Nanobody mutations at a helical face of an acyl carrier protein

A binder for this site on an acyl carrier protein from Actinomycetes faces a mixed surface. Valine and leucine side chains lie exposed on helices, with aspartates and glutamates close beside them. Covering nonpolar groups is generally favorable, but stripping water from a carboxylate is costly unless the binder supplies another partner.

The target sequence is: MNGQRKGNPVSAEITLNTSELRELVADTLDVESSALTDDALFIEELGVDSVVALELAVTLEQRYGIRIPEEELVELRTFPDIRDLLSRKLGG

The starting binder, a nanobody (VHH), is: QLQLVESGGGLVQAGGSLRLSCTASGSAHAMGWFRQGPGKEREFVAVIFFRRGRTYYVDSVKGRFTISRDNAKNTLYLQMNSLKSEDTAVYYCAAAIQSPTRQFYWGKGTRVTVSS

This is the structural model for those sequences.
Amino acid sequence: MNGQRKGNPVSAEITLNTSELRELVADTLDVESSALTDDALFIEELGVDSVVALELAVTLEQRYGIRIPEEELVELRTFPDIRDLLSRKLGG
Amino acid sequence: QLQLVESGGGLVQAGGSLRLSCTASGSAHAMGWFRQGPGKEREFVAVIFFRRGRTYYVDSVKGRFTISRDNAKNTLYLQMNSLKSEDTAVYYCAAAIQSPTRQFYWGKGTRVTVSS
């Protein structure tokens, strides 16, 4: 509405849409959304390599206006790791 | 050991255009452009990931710059239109090769000066 923030439509960072995020990650990794389960391991099971991992980082940074330094990128092994990282970076 | 050679920099008036080129000595899996303006840190400009042809740009150049490549020549291009004085920088070509350590390779840079 205007700038009153009741209902938090403009700054509702806690409303990270998990379904949209899953589709974005699956598209970036070039895998079926059904293969991107919460316990699927990016490297070992989905075949993500170092350049695909970089593409994922850039995609997330651009979409959400955040920065993902190398030391955080190496910790992202599953889809929930990404969701939790984004929740931390966008919440607060 | 990948070598990158940039060219195409120069002096141009605001509103003008330039096309930068970067020739790689071998195959890369992603290539991009960074720039460093006077007194500033090096910043990301644009990247293309070759696996799927996806491109990404910093917001300040979106709609004005276009990254592309010629697969046959291992050559990356940056078409820069509607240039502004804040685009003045040394532009660096960068390449990423698929490896466990995510190695990046850098060119020596080409200077772009946009005069008002």

Residues are numbered sequentially along each chain, without an antibody numbering scheme. All structures and effects here are computed, and none has been confirmed by experiment. Each mutant is compared with the current lead, which at first is the starting design.

Mutating binder phenylalanine 49 to histidine is predicted to weaken binding greatly. Phe49 lies against the target's Val51, Leu54, Glu55 and Val58, a mostly nonpolar stretch of helix. The mutant cannot be placed reliably on the target, so its contacts are unknown, but a polar imidazole is probably a poor match for that surface.

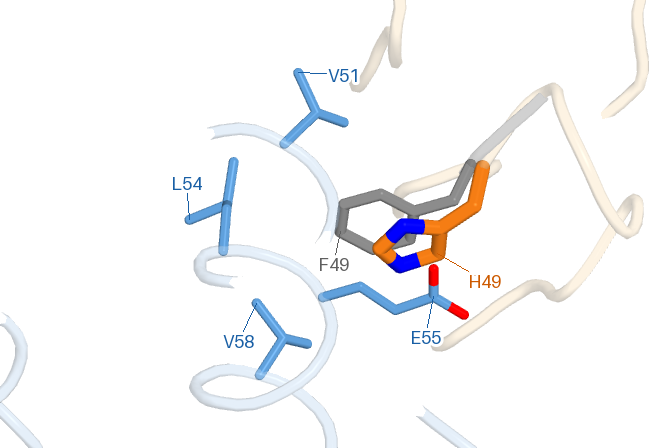
Phenylalanine 49 to histidine, overlaid on the earlier pose, with the old side chain gray, the new one orange, and target Val51, Leu54, Glu55 and Val58 blue. Here and below, any dashes link polar atoms that lie close in one sampled model; the description keeps to bonds found in a majority of the models.

Changing binder arginine 52 to histidine is predicted to be highly damaging. Arg52 forms a salt bridge with target Asp27 and hydrogen bonds to the backbone of Asp27 and Thr28. No dependable binding arrangement emerges for the mutant. Histidine is shorter and mostly uncharged, so it may lack both the reach and the attraction to this acidic edge.

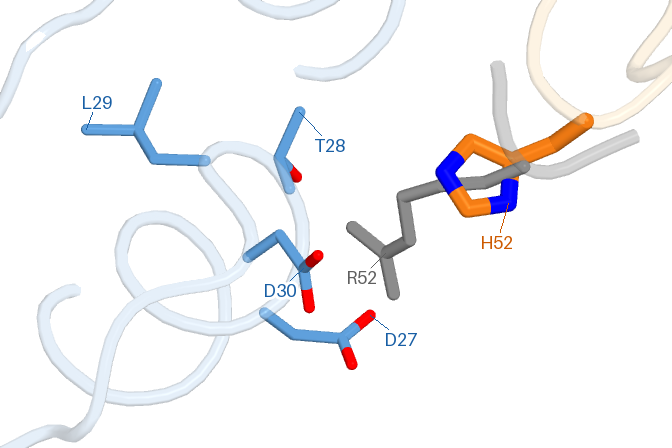
Arginine 52 to histidine, near target Asp27, Thr28, Leu29 and Asp30.

With phenylalanine 49 changed to tyrosine, the nanobody is predicted to bind much more weakly. The ring that covers target Val51, Leu54, Glu55 and Val58 gains only a hydroxyl, yet the binder's placement becomes uncertain. This suggests little tolerance for added polarity or length here.

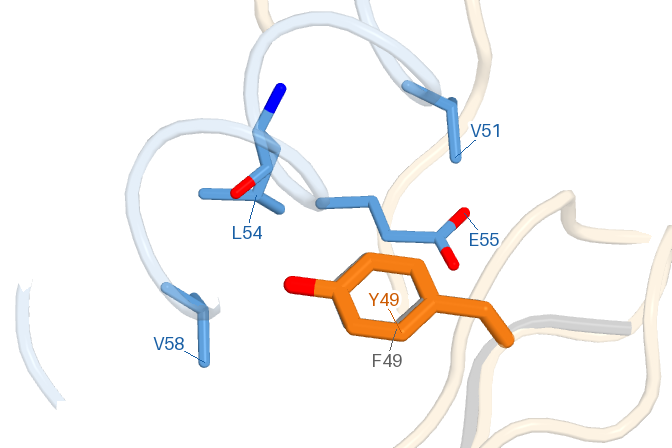
Phenylalanine 49 to tyrosine, overlaid on the earlier pose, with target Val51, Leu54, Glu55 and Val58.

The binder mutation arginine 102 to isoleucine is predicted to be neutral. Arg102 rests against target Ser50, Glu70 and Leu73 and pairs its charge with Glu70. Ile102 meets target Ser50, Val51 and Leu54 instead, and binder Ser99 loses a backbone hydrogen bond to Ser50. New nonpolar contact may roughly offset the polar losses, and the lead is unchanged.

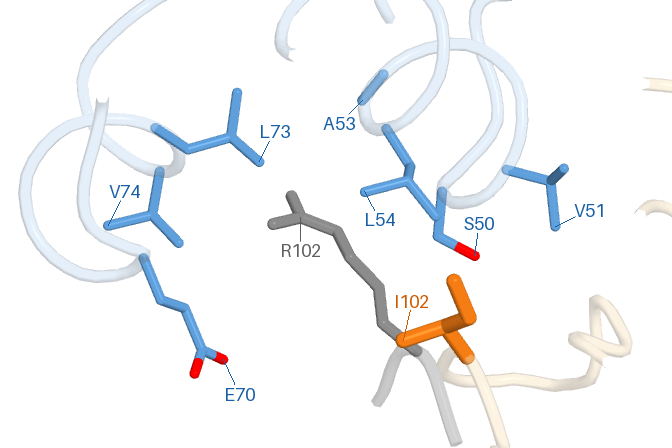
Arginine 102 to isoleucine, among target Ser50, Val51, Leu54, Glu70 and Leu73.

Switching binder phenylalanine 49 to lysine is predicted to diminish binding sharply. Lysine could in principle pair with target Glu55, but the mutant has no credible modelled position. The likely difficulty is placing a charge beside target Val51, Leu54 and Val58, which the phenyl ring covers in the lead.

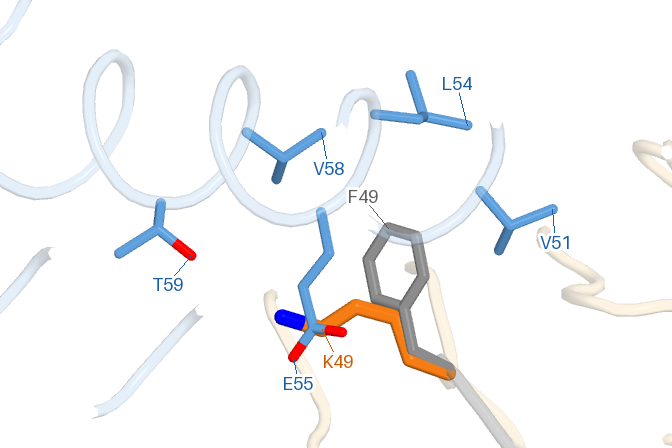
Phenylalanine 49 to lysine, overlaid on the earlier pose, with target Val51, Leu54, Glu55 and Val58.

Mutation of binder tyrosine 56 to threonine is predicted to be strongly deleterious. Tyr56 lies across target Val58, Thr59 and Gln62 and hydrogen bonds to Thr59. The mutant complex is too uncertain to read contacts from. Threonine keeps a hydroxyl but presumably cannot reach as far or cover as much helix.

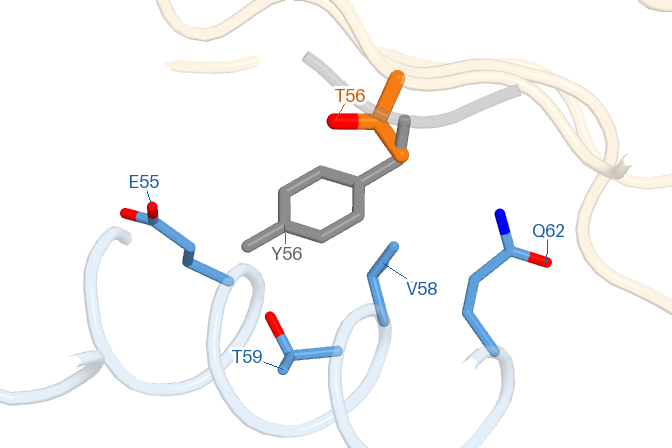
Tyrosine 56 to threonine, beside target Glu55, Val58, Thr59 and Gln62.

Changing binder arginine 52 to asparagine is predicted to weaken binding. The links to target Asp27 and Thr28 give way to a hydrogen bond with target Glu55, which also gains a salt bridge from binder Arg54. These apparently fall short of replacing what arginine supplies. Together with the histidine mutant, this points to a preference for a long, positive side chain.

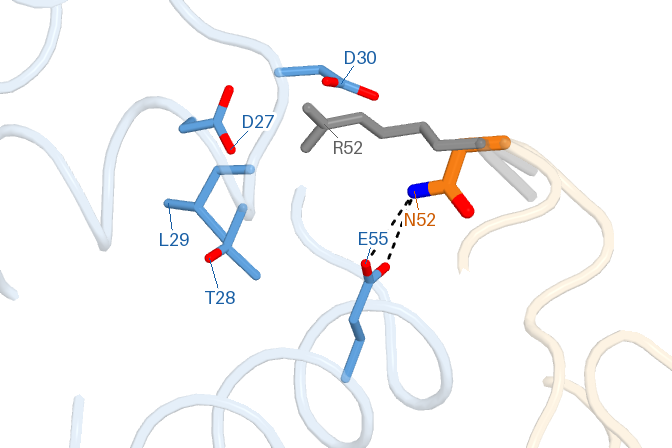
Arginine 52 to asparagine, with target Asp27, Thr28 and Glu55.

With histidine 29 changed to glycine, the nanobody is predicted to bind more tightly. His29 leans on target Val51, whereas Gly29 only grazes it, so the contacts alone do not explain the gain. Removing the side chain may relieve crowding or let the binder loop settle differently. This mutant becomes the current lead, and Gly29 is carried forward.

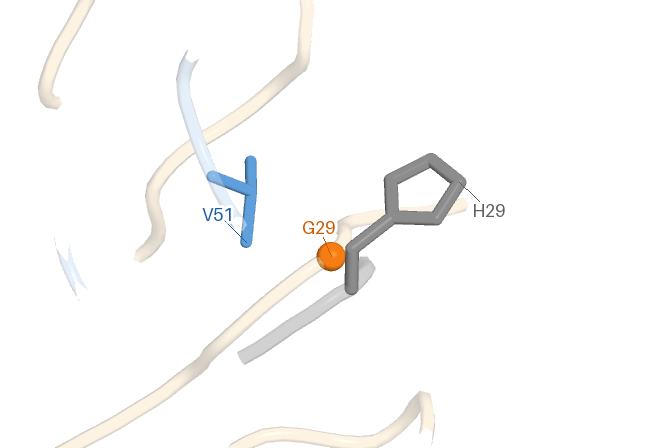
Histidine 29 to glycine, next to target Val51.

The binder mutation arginine 51 to glycine is predicted to diminish binding. Arg51 hydrogen bonds to the backbone of target Thr28, touches Val52 and forms a salt bridge with Glu55. Glycine makes no consistent contact. Neighboring binder Arg52 also loses the packing against Thr28 and the salt bridge to Glu55 that it has in the current lead, so the two arginines may support each other.

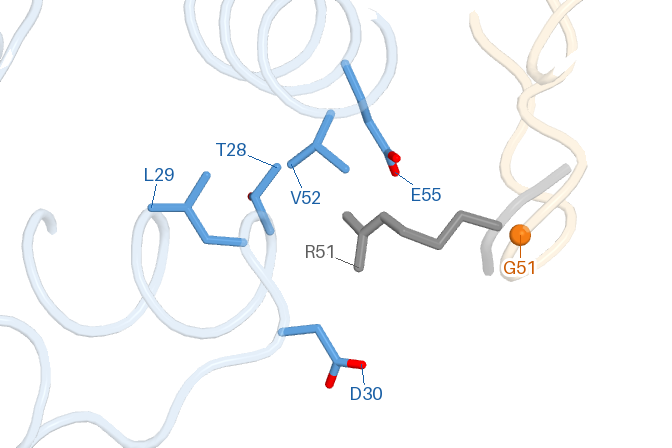
Arginine 51 to glycine, with target Thr28, Val52 and Glu55.

Mutating binder arginine 51 to valine is predicted to be damaging. Valine maintains none of the contacts with target Thr28, Val52 and Glu55, and binder Arg52 again loses its salt bridge to Glu55. Since flexible glycine and branched valine both fare worse, the missing reach and charge are the likelier cause.

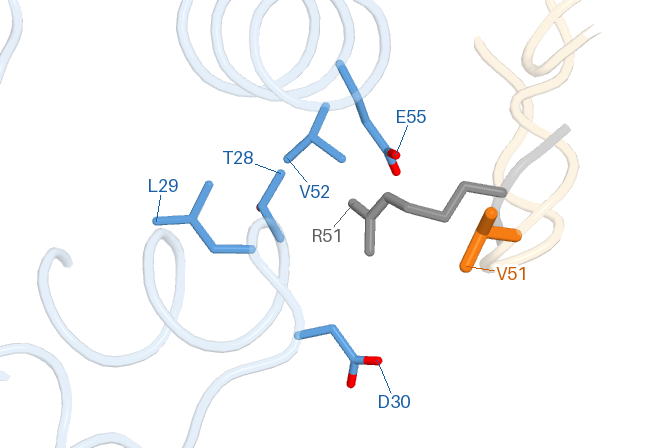
Arginine 51 to valine, with target Thr28, Val52 and Glu55.

Changing binder phenylalanine 49 to isoleucine is predicted to strengthen binding. Of the ring's partners, target Val51, Leu54, Glu55 and Val58, isoleucine retains only Glu55. Around it, binder Phe44 gains contact with target Val58 and Glu61, and binder Val47 with target Leu54, while binder Arg51 releases target Thr28, Val52 and Glu55. A smaller side chain that stays nonpolar, unlike histidine, tyrosine or lysine, may let the neighboring framework close onto the helix. Ile49 joins Gly29 in the current lead.

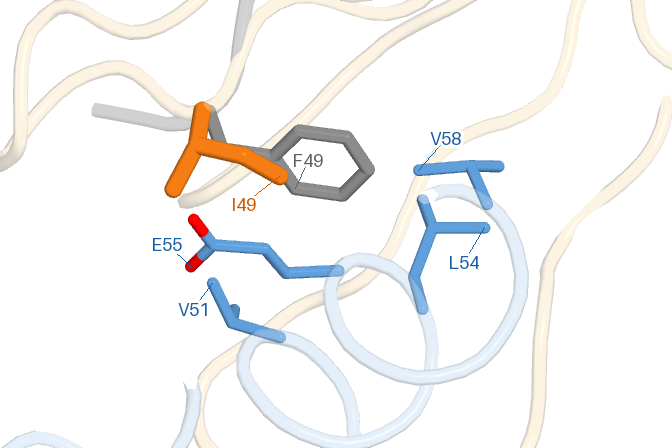
Phenylalanine 49 to isoleucine, with target Val51, Leu54, Glu55 and Val58.

Mutation of binder glutamine 103 to tyrosine is predicted to be tolerated, without a gain. Both residues hydrogen bond to target Ser50 through their backbone, which may explain why the side chain matters little. Another backbone bond to Ser50 passes from binder Arg102 to binder Thr101. The lead keeps glutamine.

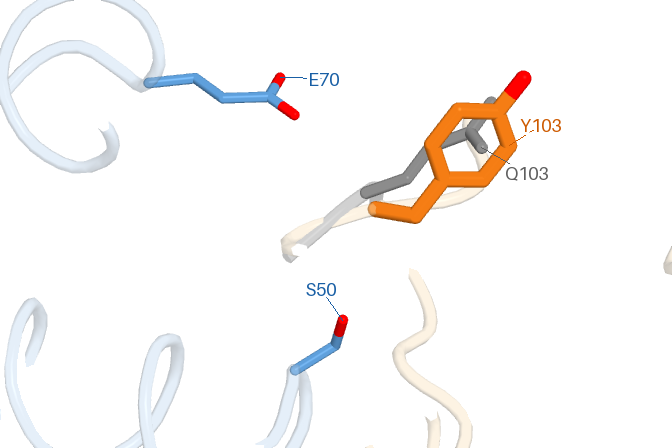
Glutamine 103 to tyrosine, near target Ser50 and Glu70.

With tyrosine 56 changed to arginine, the nanobody is predicted to bind far more weakly. In this lead, Tyr56 covers target Glu55, Val58 and Thr59 and hydrogen bonds to Glu55 and Thr59. Arginine keeps the Val58 contact and the Thr59 bond but, despite its charge, does not engage Glu55. Binder Arg52 and Gln98 also lose their packing against target Glu55 and Asp49, respectively, and binder Tyr57 loses its backbone bond to target Gln62. The rigid phenol ring probably helps seat the wider interface.

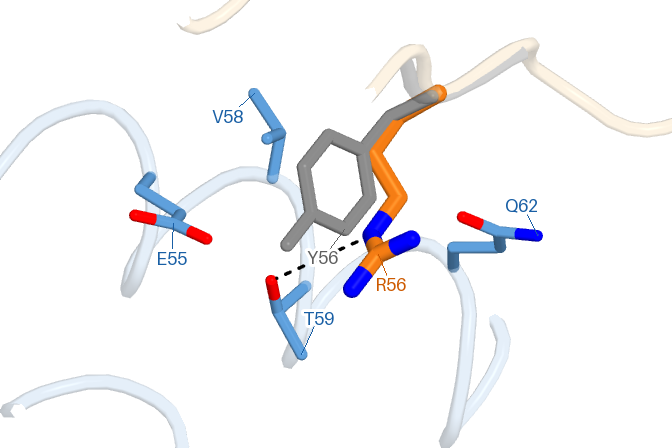
Tyrosine 56 to arginine, beside target Glu55, Val58, Thr59 and Gln62.

Made in the current lead, the mutation arginine 102 to isoleucine is predicted to boost binding. Arg102 now sits against target Ile43, Ala53 and Val74, with hydrogen bonds to Ser50 and to the backbone of Leu73, Val74 and Leu76. Isoleucine gives up those bonds, keeps the packing and adds target Asp49. Target Ser50 also loses a backbone bond from binder Ser99 and contact with binder Phe104. The same mutation was predicted to be neutral earlier, so its value seems to depend on position 102 having shifted into this nonpolar pocket. Ile102 is carried forward.

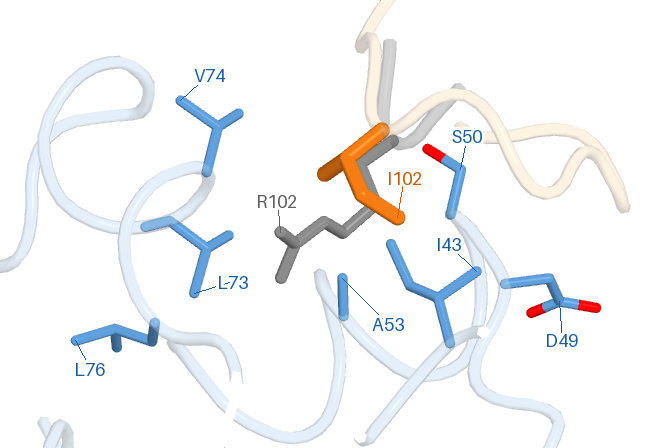
Arginine 102 to isoleucine, among target Ile43, Asp49, Ala53 and Val74.

Switching binder phenylalanine 104 to lysine is predicted to be severely deleterious. Phe104 contacts target Leu54, Glu70 and Leu73, and its backbone hydrogen bonds to Glu70. Lysine touches only Glu70, forming a salt bridge. Binder Arg51 regains its earlier contacts, but binder Glu41 parts from target Arg67 and binder Phe44 from target Glu61 and Gln62. The new charge pairs appear to be poor compensation for uncovering the leucines.

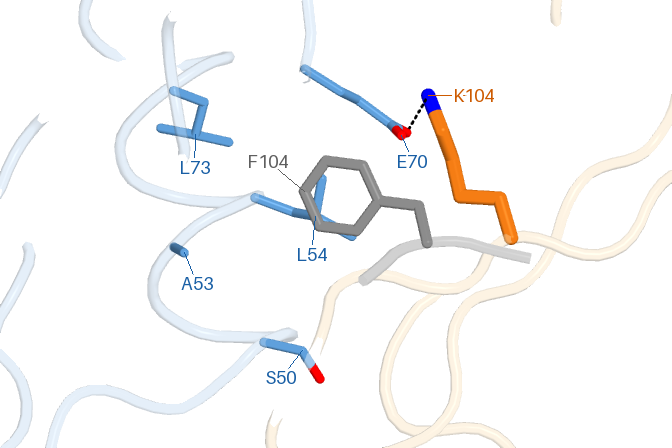
Phenylalanine 104 to lysine, with target Leu54, Glu70 and Leu73.

The binder mutation proline 100 to glutamate is predicted to be neutral. Proline only brushes target Ile43, Val48 and Asp49, while glutamate rests against Ile43. Binder Thr101 and Phe104 gain contact with target Ser50, and binder Glu41 loses target Arg67. The position looks peripheral, and the mutation is not kept.

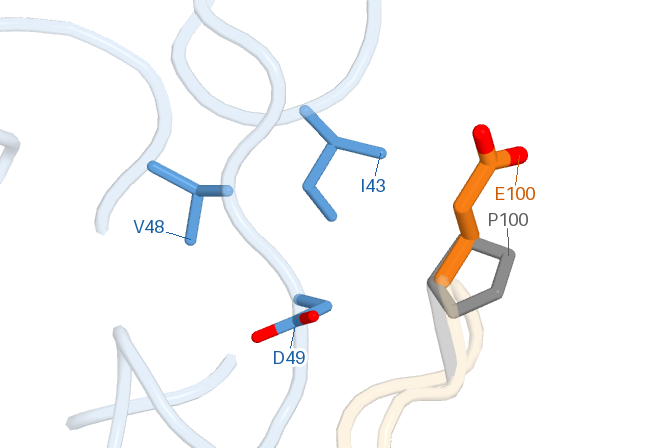
Proline 100 to glutamate, near target Ile43, Val48 and Asp49.

Mutating binder isoleucine 102 to alanine is predicted to weaken binding. Isoleucine fits among target Ile43, Asp49, Ala53 and Val74, whereas alanine only skims Ser50, Ala53, Glu70 and Val74. Binder Ser99, Thr101 and Phe104 add contacts with target Ser50, but a methyl group probably leaves too much of the pocket empty.

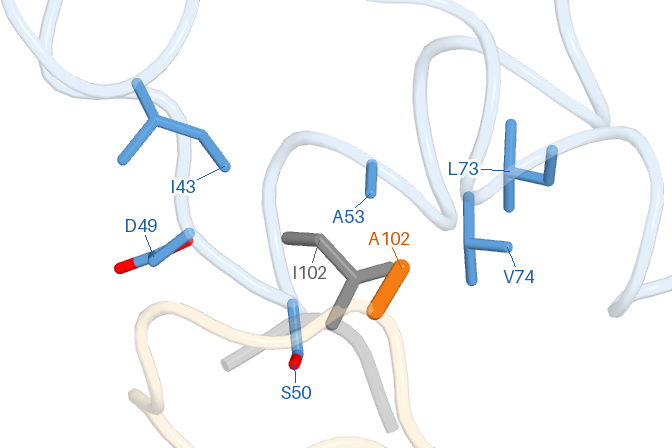
Isoleucine 102 to alanine, among target Ile43, Asp49, Ala53 and Val74.

Changing binder serine 99 to histidine is predicted to diminish binding greatly. In the lead, Ser99 still has a hydrogen bond joining its backbone to the backbone of target Ser50. Histidine hardly reaches Ser50, and binder Arg52 loses its packing against target Glu55. The bulkier side chain may prevent the close approach that the bond requires.

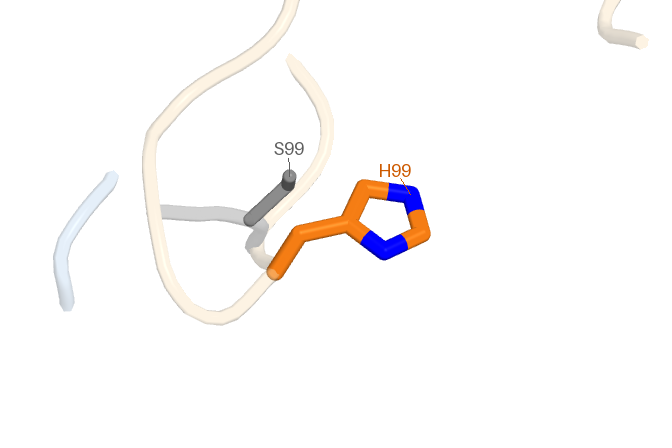
Serine 99 to histidine, with the earlier binder overlaid on the new pose and no target residue near enough to draw.

In the lead carrying Ile102, the mutation glutamine 103 to tyrosine is predicted to be neutral. The backbone hydrogen bond to target Ser50 persists, and binder Glu41 loses contact with target Arg67 at little apparent cost. Position 103 again seems to act through its main chain, and glutamine stays.

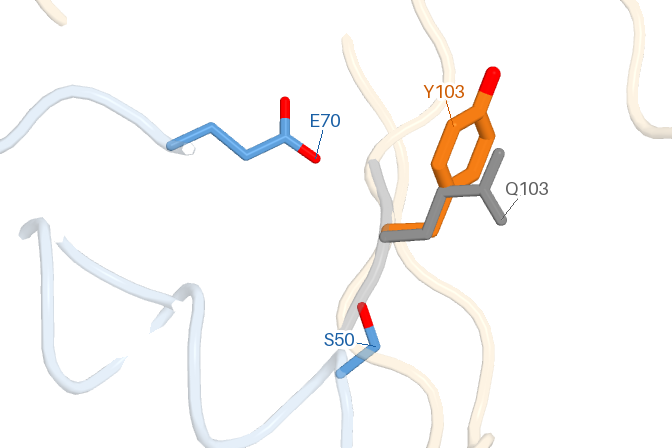
Glutamine 103 to tyrosine, beside target Ser50 and Glu70.

The best-ranked design combines histidine 29 to glycine, phenylalanine 49 to isoleucine and arginine 102 to isoleucine. It is predicted to bind much more tightly than the starting design, and its interface is modelled with confidence.

Its sequence is: QLQLVESGGGLVQAGGSLRLSCTASGSAGAMGWFRQGPGKEREFVAVIIFRRGRTYYVDSVKGRFTISRDNAKNTLYLQMNSLKSEDTAVYYCAAAIQSPTIQFYWGKGTRVTVSS

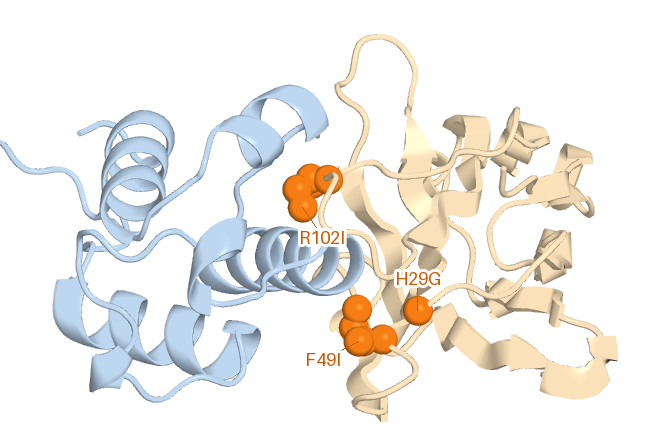
The whole final complex, with the target pale blue, the binder pale orange and the side chains that differ from the start as orange spheres.

The predictions favor a binder that covers the target helix running from Ser50 to Gln62 with nonpolar and aromatic side chains. Binder Phe34, Phe44, Val47 and Ala96 share that surface, although none is tested by mutation. Binder position 49 does best with a compact hydrophobic residue, isoleucine, and position 56 with a tyrosine that both packs and hydrogen bonds. Position 104 favors phenylalanine over the target's Leu54 and Leu73. With Gly29 and Ile49 in place, position 102 favors isoleucine, large enough to fill the pocket at target Ile43, Ala53 and Val74.

Among polar contacts, the predictions favor arginine at binder position 52, tested in the starting design and paired with target Glu55 in the final one, and a small serine at 99 that lets the backbone meet target Ser50. Binder Arg51 matters while Phe49 is present but lies outside the final interface, and positions 100 and 103 tolerate the changes tried. The predictions argue against polar or charged residues at binder position 49, loss of the rings at 56 and 104, bulk at 99 and a very small residue at 102. Although the target is acidic, trading an aromatic side chain for a positive charge is predicted to weaken binding greatly wherever it is tried.